# Single substitutions in a minibinder against a bacterial glyoxalase-family protein

The target was a bacterial glyoxalase/fosfomycin resistance/dioxygenase domain-containing protein.

Target sequence: MTHSSAPKGYFTVCPYLVLENPEAELTFLTATFGAEIRARLHDDQNRVKHAEVLFGDSMVMIGLAGGPEQALPGMVHVYVPDCDQSYAAALAAGAETIMAPADQFYGDRSAGVRSSNGISWWIATQKEVVTPEETQRRLLAQNG

The modelled site centered on a helical stretch of the target from Gln85 to Ala93. It also took in the loop and strand residues just beyond, along with Ala31 from another helix.

The binder was a 64-residue miniprotein that initially could not be placed on the target with confidence.

Starting sequence: GYIEYQGNIAFYKDKNGKVIAAYAPSSDGKTVRVMIENNGEVKVKKFDAKDFSDEIFVRLAEAR

Here is the predicted structure of the unmutated complex.
Amino acid sequence: MTHSSAPKGYFTVCPYLVLENPEAELTFLTATFGAEIRARLHDDQNRVKHAEVLFGDSMVMIGLAGGPEQALPGMVHVYVPDCDQSYAAALAAGAETIMAPADQFYGDRSAGVRSSNGISWWIATQKEVVTPEETQRRLLAQNG
Amino acid sequence: GYIEYQGNIAFYKDKNGKVIAAYAPSSDGKTVRVMIENNGEVKVKKFDAKDFSDEIFVRLAEAR
Repeated sequence: MTHSSAPKGYFTVCPYLVLENPEAELTFLTATFGAEIRARLHDDQNRVKHAEVLFGDSMVMIGLAGGPEQALPGMVHVYVPDCDQSYAAALAAGAETIMAPADQFYGDRSAGVRSSNGISWWIATQKEVVTPEETQRRLLAQNG
Repeated sequence: GYIEYQGNIAFYKDKNGKVIAAYAPSSDGKTVRVMIENNGEVKVKKFDAKDFSDEIFVRLAEAR
């Protein structure tokens, strides 16, 4: 994605999370991942209406839901230097466990947590480079 | 073990760098959530921030 269709400082694809409480997610992401908040816009009630969060080479956008029924489910996968450390940080920052850190057949050590806004954050560190072909073989073997 | 900080999160790590406990303040600053790993199980506990310190954190992590 070296195409320059996006404005400078933006990315061709930016996932967008629609949340009841954007501020809580920003606090969670900063604490858990050290993510950088690049933009933070407030509505006339001083709620965060829109935010842009950098994860180094990627961006996640956050918007304020119009009410509880307009918040959207979401799932984001994040590669980090140390899965166990980020998982511990996520729990300390208020997330709940979906899956404790474990080694996966495809070479990652991964964990899953759910933020207070209900967003699933799947955290991984690559431990082994596994080819697509070997990944396919392992997948079938674990099911059989 | 030793404490290592990342922003508002503190980690307690063993000599091999494994995270065995972590804490962070709540968004309103009034409480602290503490994650403690024990034999593969994770427990999270809350404390009043005014009653919490790194000394207490180390004691909790070492007593697990």

All structures here were computed, and every statement about binding reflects a prediction rather than a measurement. Each candidate made one substitution in the baseline, meaning the best design up to that point.

## Candidate 1: F11Y

F11Y, in the binder's second strand, ranked worse than the starting design. The substitution added a hydroxyl to the aromatic ring, making its tip polar. Neither version had a reliable position on the target, so no contact could account for the loss. Phe11 was kept.

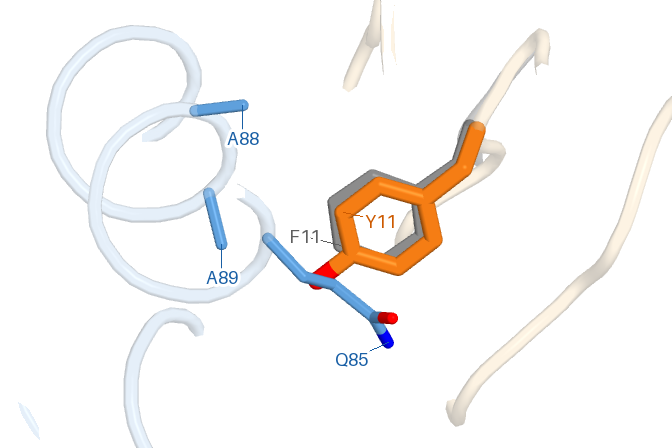
F11Y is shown with the old side chain in gray, the new one in orange, and target Gln85, Ala88 and Ala89 in blue. Throughout, dashed lines are the polar contacts of just the one model drawn; some don't hold up in repeat predictions, and the text doesn't count them.

## Candidate 2: A22T

The modelled interaction got weaker with A22T, in the third strand. Threonine is larger and more polar than alanine, and it branches close to the backbone. The extra bulk may have been unwelcome, but the binder's placement was uncertain both before and after.

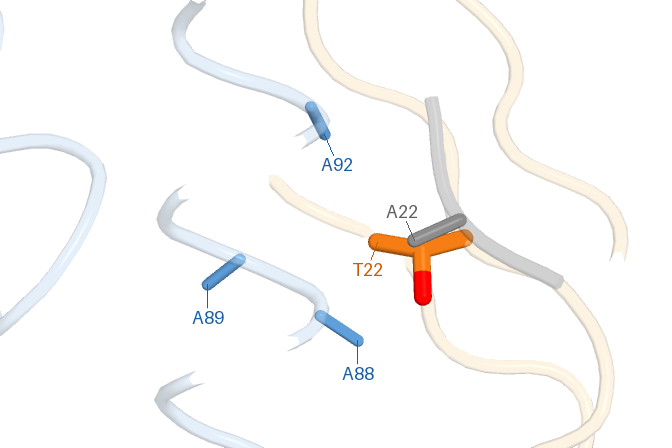
A22T is shown beside target Ala88, Ala89 and Ala92.

## Candidate 3: A24F

The calculation disfavored A24F. This put a large aromatic group in place of a methyl farther along the third strand. The added hydrophobic surface did not yield a dependable complex, and the binder retained Ala24.

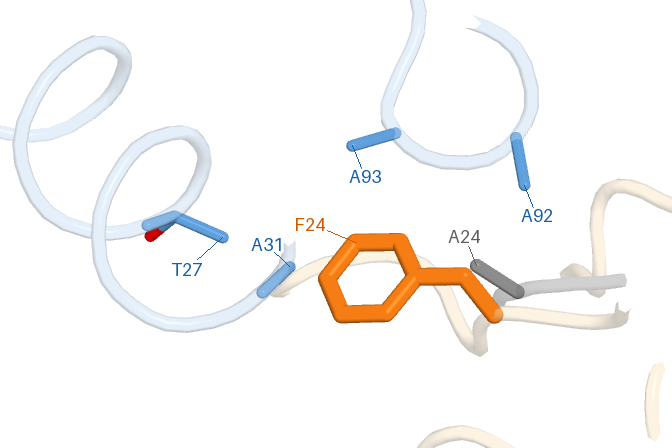
The view of A24F includes target Thr27, Ala31, Ala92 and Ala93.

## Candidate 4: R33Q

R33Q, in the fourth strand, left the ranking about where it was. Glutamine removed the positive charge while preserving a fairly long side chain able to donate hydrogen bonds. With neither design convincingly docked, the tie said little about what this position needed, and Arg33 stayed in the baseline.

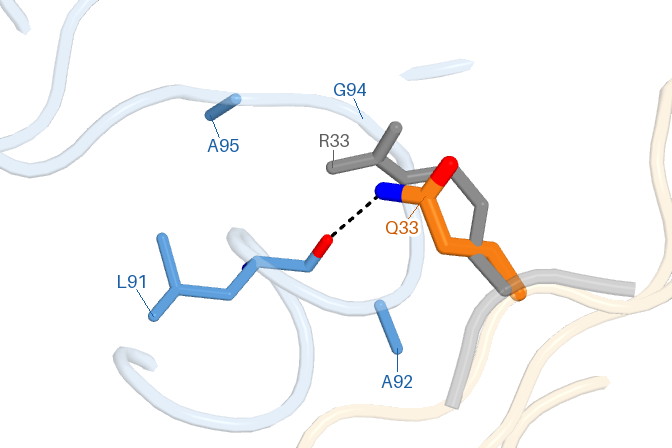
R33Q appears with target Leu91, Ala92, Gly94 and Ala95.

## Candidate 5: I9M

The calculation was largely indifferent to I9M, in the second strand. A branched hydrophobic side chain became a flexible one of similar size, which may explain the small effect. No trustworthy contacts were available to check that reading, and the substitution was not carried forward.

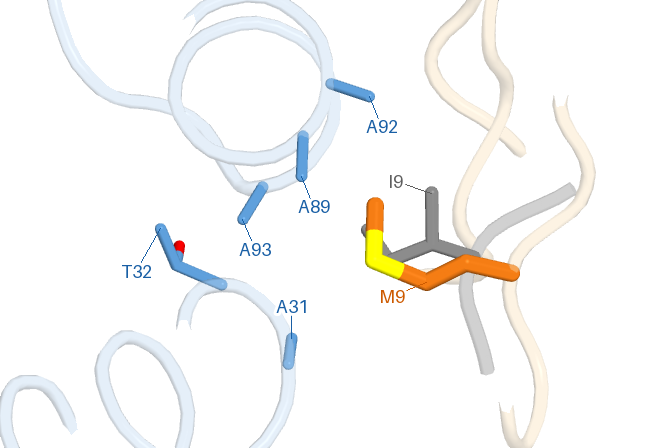
I9M is drawn with target Ala31, Thr32, Ala89, Ala92 and Ala93.

## Candidate 6: I9Q

I9Q weakened the modelled interaction. The binder's location remained unresolved, but the comparison with methionine was useful. Glutamine has a similar length and ends in a polar amide, so the pair of results suggested that binder position 9 preferred a nonpolar side chain. Ile9 remained.

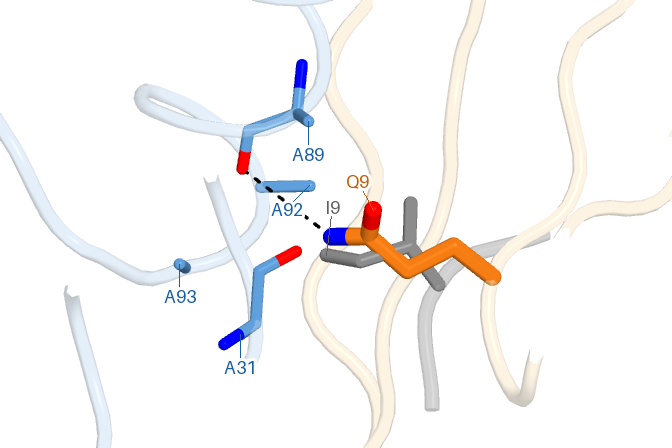
Target Ala31, Ala89, Ala92 and Ala93 are shown around I9Q.

## Candidate 7: A24I

With A24I, the design ranked below the baseline and still lacked a credible placement. Isoleucine generally suits a strand well, so poor strand propensity was an unlikely cause. Since phenylalanine had also lost here, limited room at binder position 24 was the simpler inference.

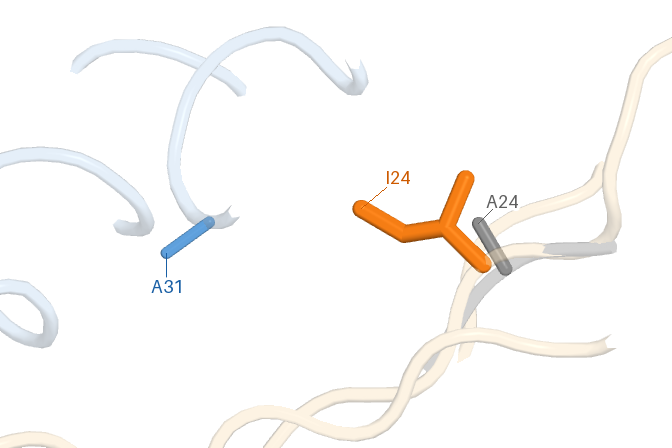
A24I is shown near target Ala31, with the old binder laid onto the new pose.

## Candidate 8: A22Q

A22Q was disfavored by the calculation. There were again no reliable contacts to compare. Glutamine and threonine differ in shape, but both are bigger and more polar than alanine, and either property could have hurt at this third-strand position. The starting design remained the baseline.

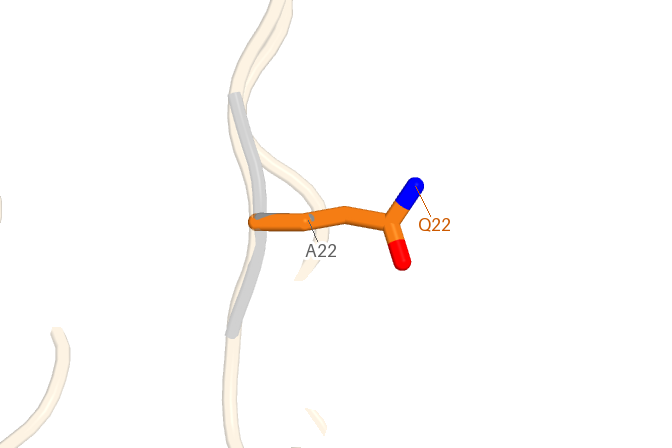
A22Q is shown with the old binder superimposed on the new pose and no target residue close enough to draw.

## Candidate 9: V42P

V42P, in the fifth strand, made the modelled interaction stronger. The binder now took up a well-defined position, with its Pro42 resting against target Tyr87 and Leu91.

Proline's compact, nonpolar ring is a good partner for aromatic and aliphatic side chains. It is often costly in a strand because it lacks a backbone NH, but it also restricts the local conformation. Either the ring's fit or that restraint may have helped settle the complex. V42P entered the baseline.

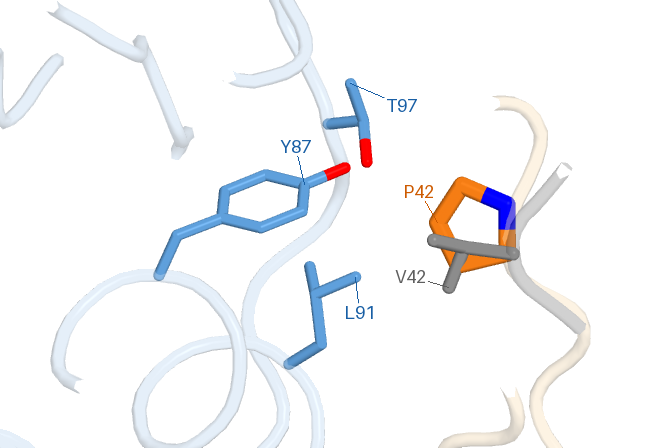
V42P is drawn alongside target Tyr87, Leu91 and Thr97.

## Candidate 10: R33V

R33V ranked far worse than the new baseline. Binder Arg33 had lain against target Ala92 and Gly94, where the helix gives way to a loop, and with valine the complex was no longer confidently predicted.

Valine probably lacked the reach to cover this spot, and it offered no polar tip. That reading fitted the earlier tolerance of glutamine, although R33Q had been tested in a design with no settled interface to lose.

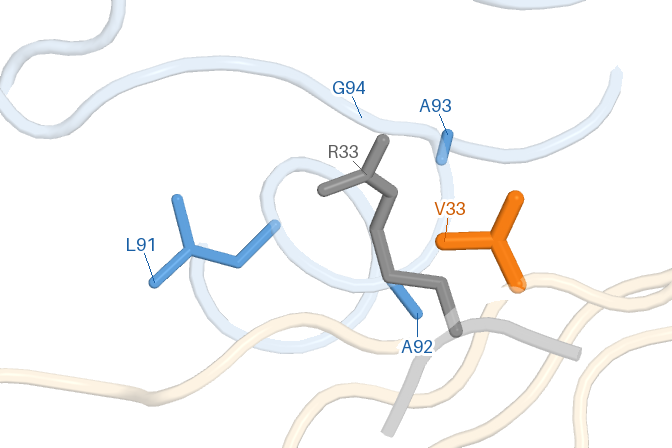
The close-up of R33V includes target Leu91, Ala92, Ala93 and Gly94.

## Candidate 11: Q6K

Q6K, in the first strand, made no appreciable difference to the ranking. Binder Gln6 had formed a hydrogen bond with target Gln85, whereas lysine only grazed that residue. The bond therefore seemed to contribute little, as is common for polar pairs that compete with water. Gln6 was retained.

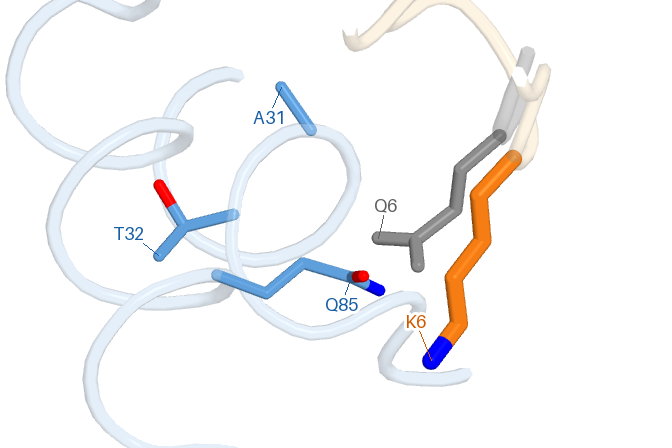
Q6K is shown with target Ala31, Thr32 and Gln85.

## Candidate 12: Y23V

The modelled interaction became weaker with Y23V, in the third strand. Binder Tyr23 had made only marginal contact with target Ala92, yet valine left the docking uncertain. So slight a contact did not readily explain the result. The aromatic ring may instead have supported the binder's own fold, and it was kept.

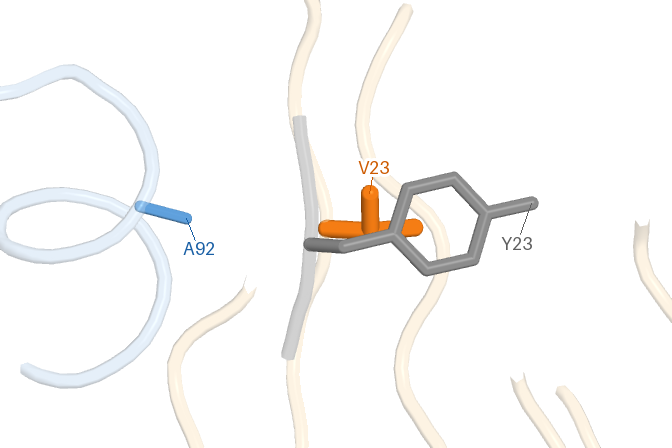
Y23V appears next to target Ala92.

## Candidate 13: F11S

The calculation strongly disfavored F11S. The ring of binder Phe11 had covered target Gln85 and Ala89, one helical turn apart, and the serine variant had no dependable binding geometry.

A broad ring can bury surface over a residue as small as alanine, which a short polar side chain cannot do. Tyrosine's earlier loss suggested that a wholly nonpolar ring mattered here as well as size.

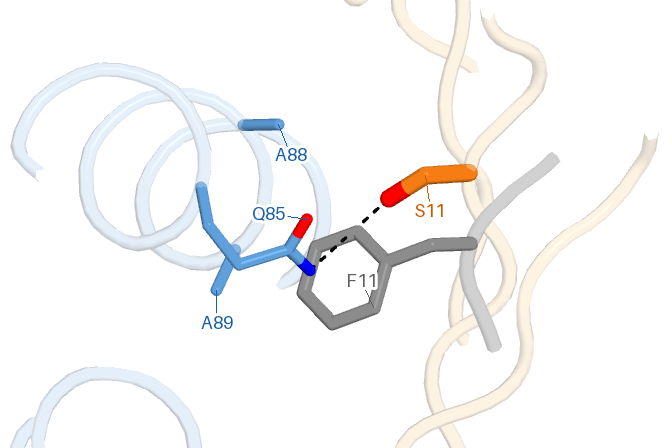
F11S is drawn with target Gln85, Ala88 and Ala89.

## Candidate 14: A24V

A24V lowered the design's ranking. Binder Ala24 had sat directly against target Ala92, and confidence in the placement was lost with valine. Two alanines in contact let their backbones approach closely. Valine, isoleucine and phenylalanine had all been disfavored here, consistent with extra bulk holding the strand away from the helix.

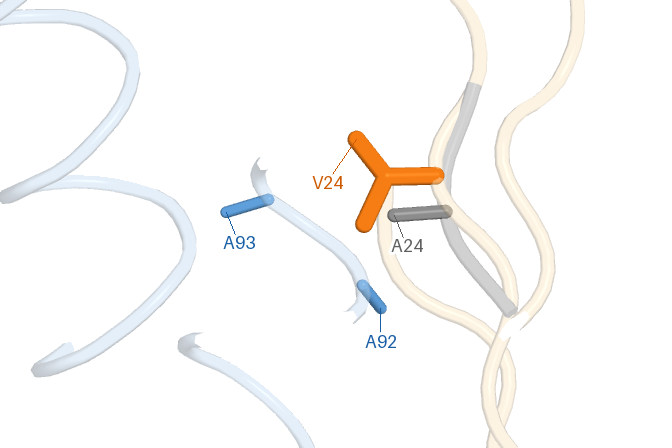
Target Ala92 and Ala93 are shown beside A24V.

## Candidate 15: E37M

E37M, in the fourth strand, made the modelled interaction much stronger. Binder Glu37 had made no consistent contact with the target, while Met37 lightly brushed target Tyr87.

That touch alone seemed too small for so large a gain. One possibility was that removing a negative charge near the hydrophobic patch at target Tyr87 made the patch easier to bury. Methionine may also have suited the binder's sheet better. The baseline became V42P+E37M.

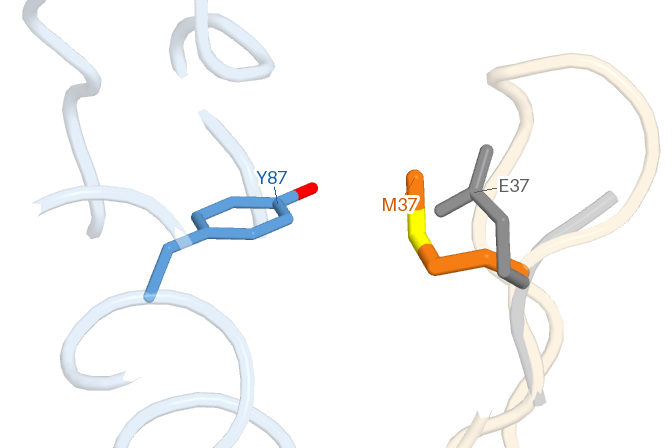
E37M is shown with target Tyr87.

## Candidate 16: A22I

A22I fell far below the baseline in the ranking. Binder Ala22 had nestled against target Ala88, and the isoleucine variant could not be reliably positioned. A nonpolar replacement had now lost at the same position as polar threonine and glutamine, pointing to size as the shared problem. Ala22 was kept.

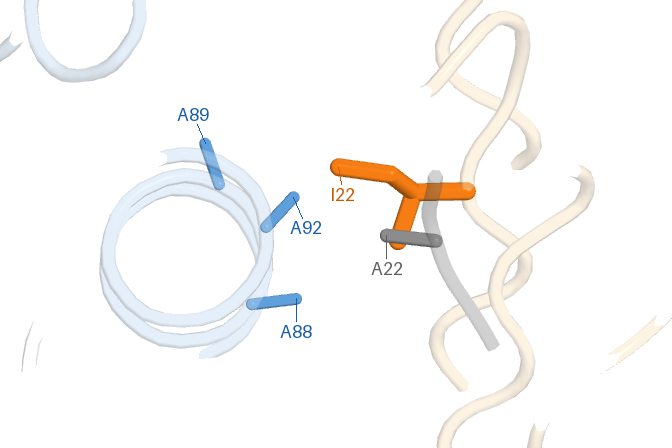
The view of A22I includes target Ala88, Ala89 and Ala92.

## Candidate 17: P25K

The calculation favored P25K, in the third strand. Neither proline nor lysine kept up any contact with the target. Elsewhere, however, binder Arg33 gained a hydrogen bond to the backbone of target Ala95.

Replacing proline restored a backbone NH and may have relaxed the strand, allowing Arg33 on the next strand to sit better. The benefit thus appeared indirect and was not necessarily specific to lysine. P25K was carried forward.

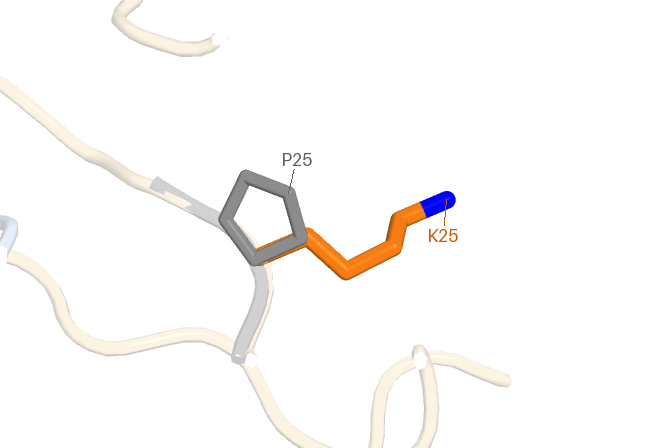
P25K is shown with no target residue near enough to be drawn.

## Candidate 18: N16D

The ranking held about level with N16D. This binder loop position made no lasting contact with the target as either asparagine or aspartate, which probably explained why the added negative charge mattered so little. The baseline kept Asn16.

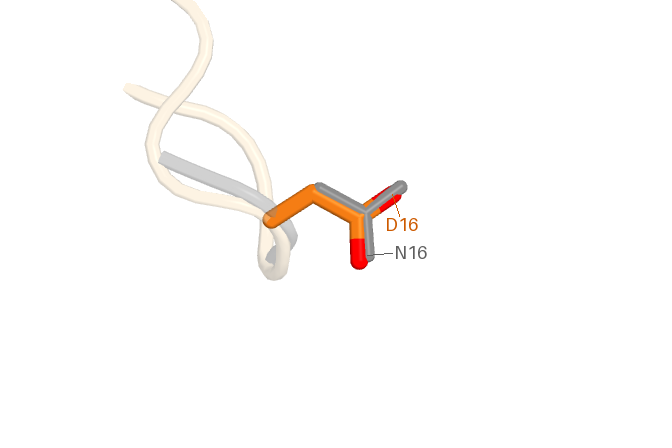
The close-up shows N16D, with no target residue within drawing range.

## The final design: P25K+E37M+V42P

The best design overall was P25K+E37M+V42P, reached with candidate 17. It ranked far better than the start and had a confidently predicted interface.

Final sequence: GYIEYQGNIAFYKDKNGKVIAAYAKSSDGKTVRVMIMNNGEPKVKKFDAKDFSDEIFVRLAEAR

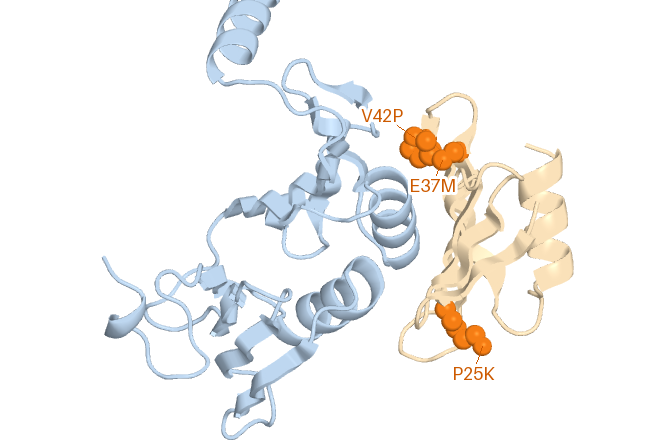
The whole final complex is shown with the target in pale blue, the binder in pale orange, and the side chains that differ from the start as orange spheres.

## What the predictions favored against this target

The predictions favored a sheet laid closely over the target's alanine-rich helix. At its center, binder Ala22 and Ala24 met target Ala88 and Ala92, respectively, and every larger replacement ranked worse.

Bigger nonpolar side chains surrounded this pair. Binder Phe11 covered target Gln85, Ala88 and Ala89, while binder Ile9 bridged target Ala31 and Ala89. Binder Met35 lay against target Ala88 and Leu91, though it was never varied. Near target Tyr87, the calculation preferred proline to valine at binder position 42 and methionine to glutamate at position 37.

Polar contacts lay at the two ends of the site. Binder Arg33 rested on target Ala92 and Gly94, hydrogen-bonded to the backbone of target Leu91 and Ala95, and formed a salt bridge with target Glu96, all of which suited a long hydrogen-bond donor. At the other end, target Gln85 made hydrogen bonds with binder Gln6 and Lys13 and touched binder Val19. The Gln6 bond appeared dispensable, and the other two positions went untested.

On the binder, the predictions argued against bulk at positions 22 and 24, added polarity at 9 and 11, and a short nonpolar side chain at 33. They also favored tyrosine over valine at 23 and lysine over proline at 25, suggesting that residues supporting the sheet mattered even with little or no target contact.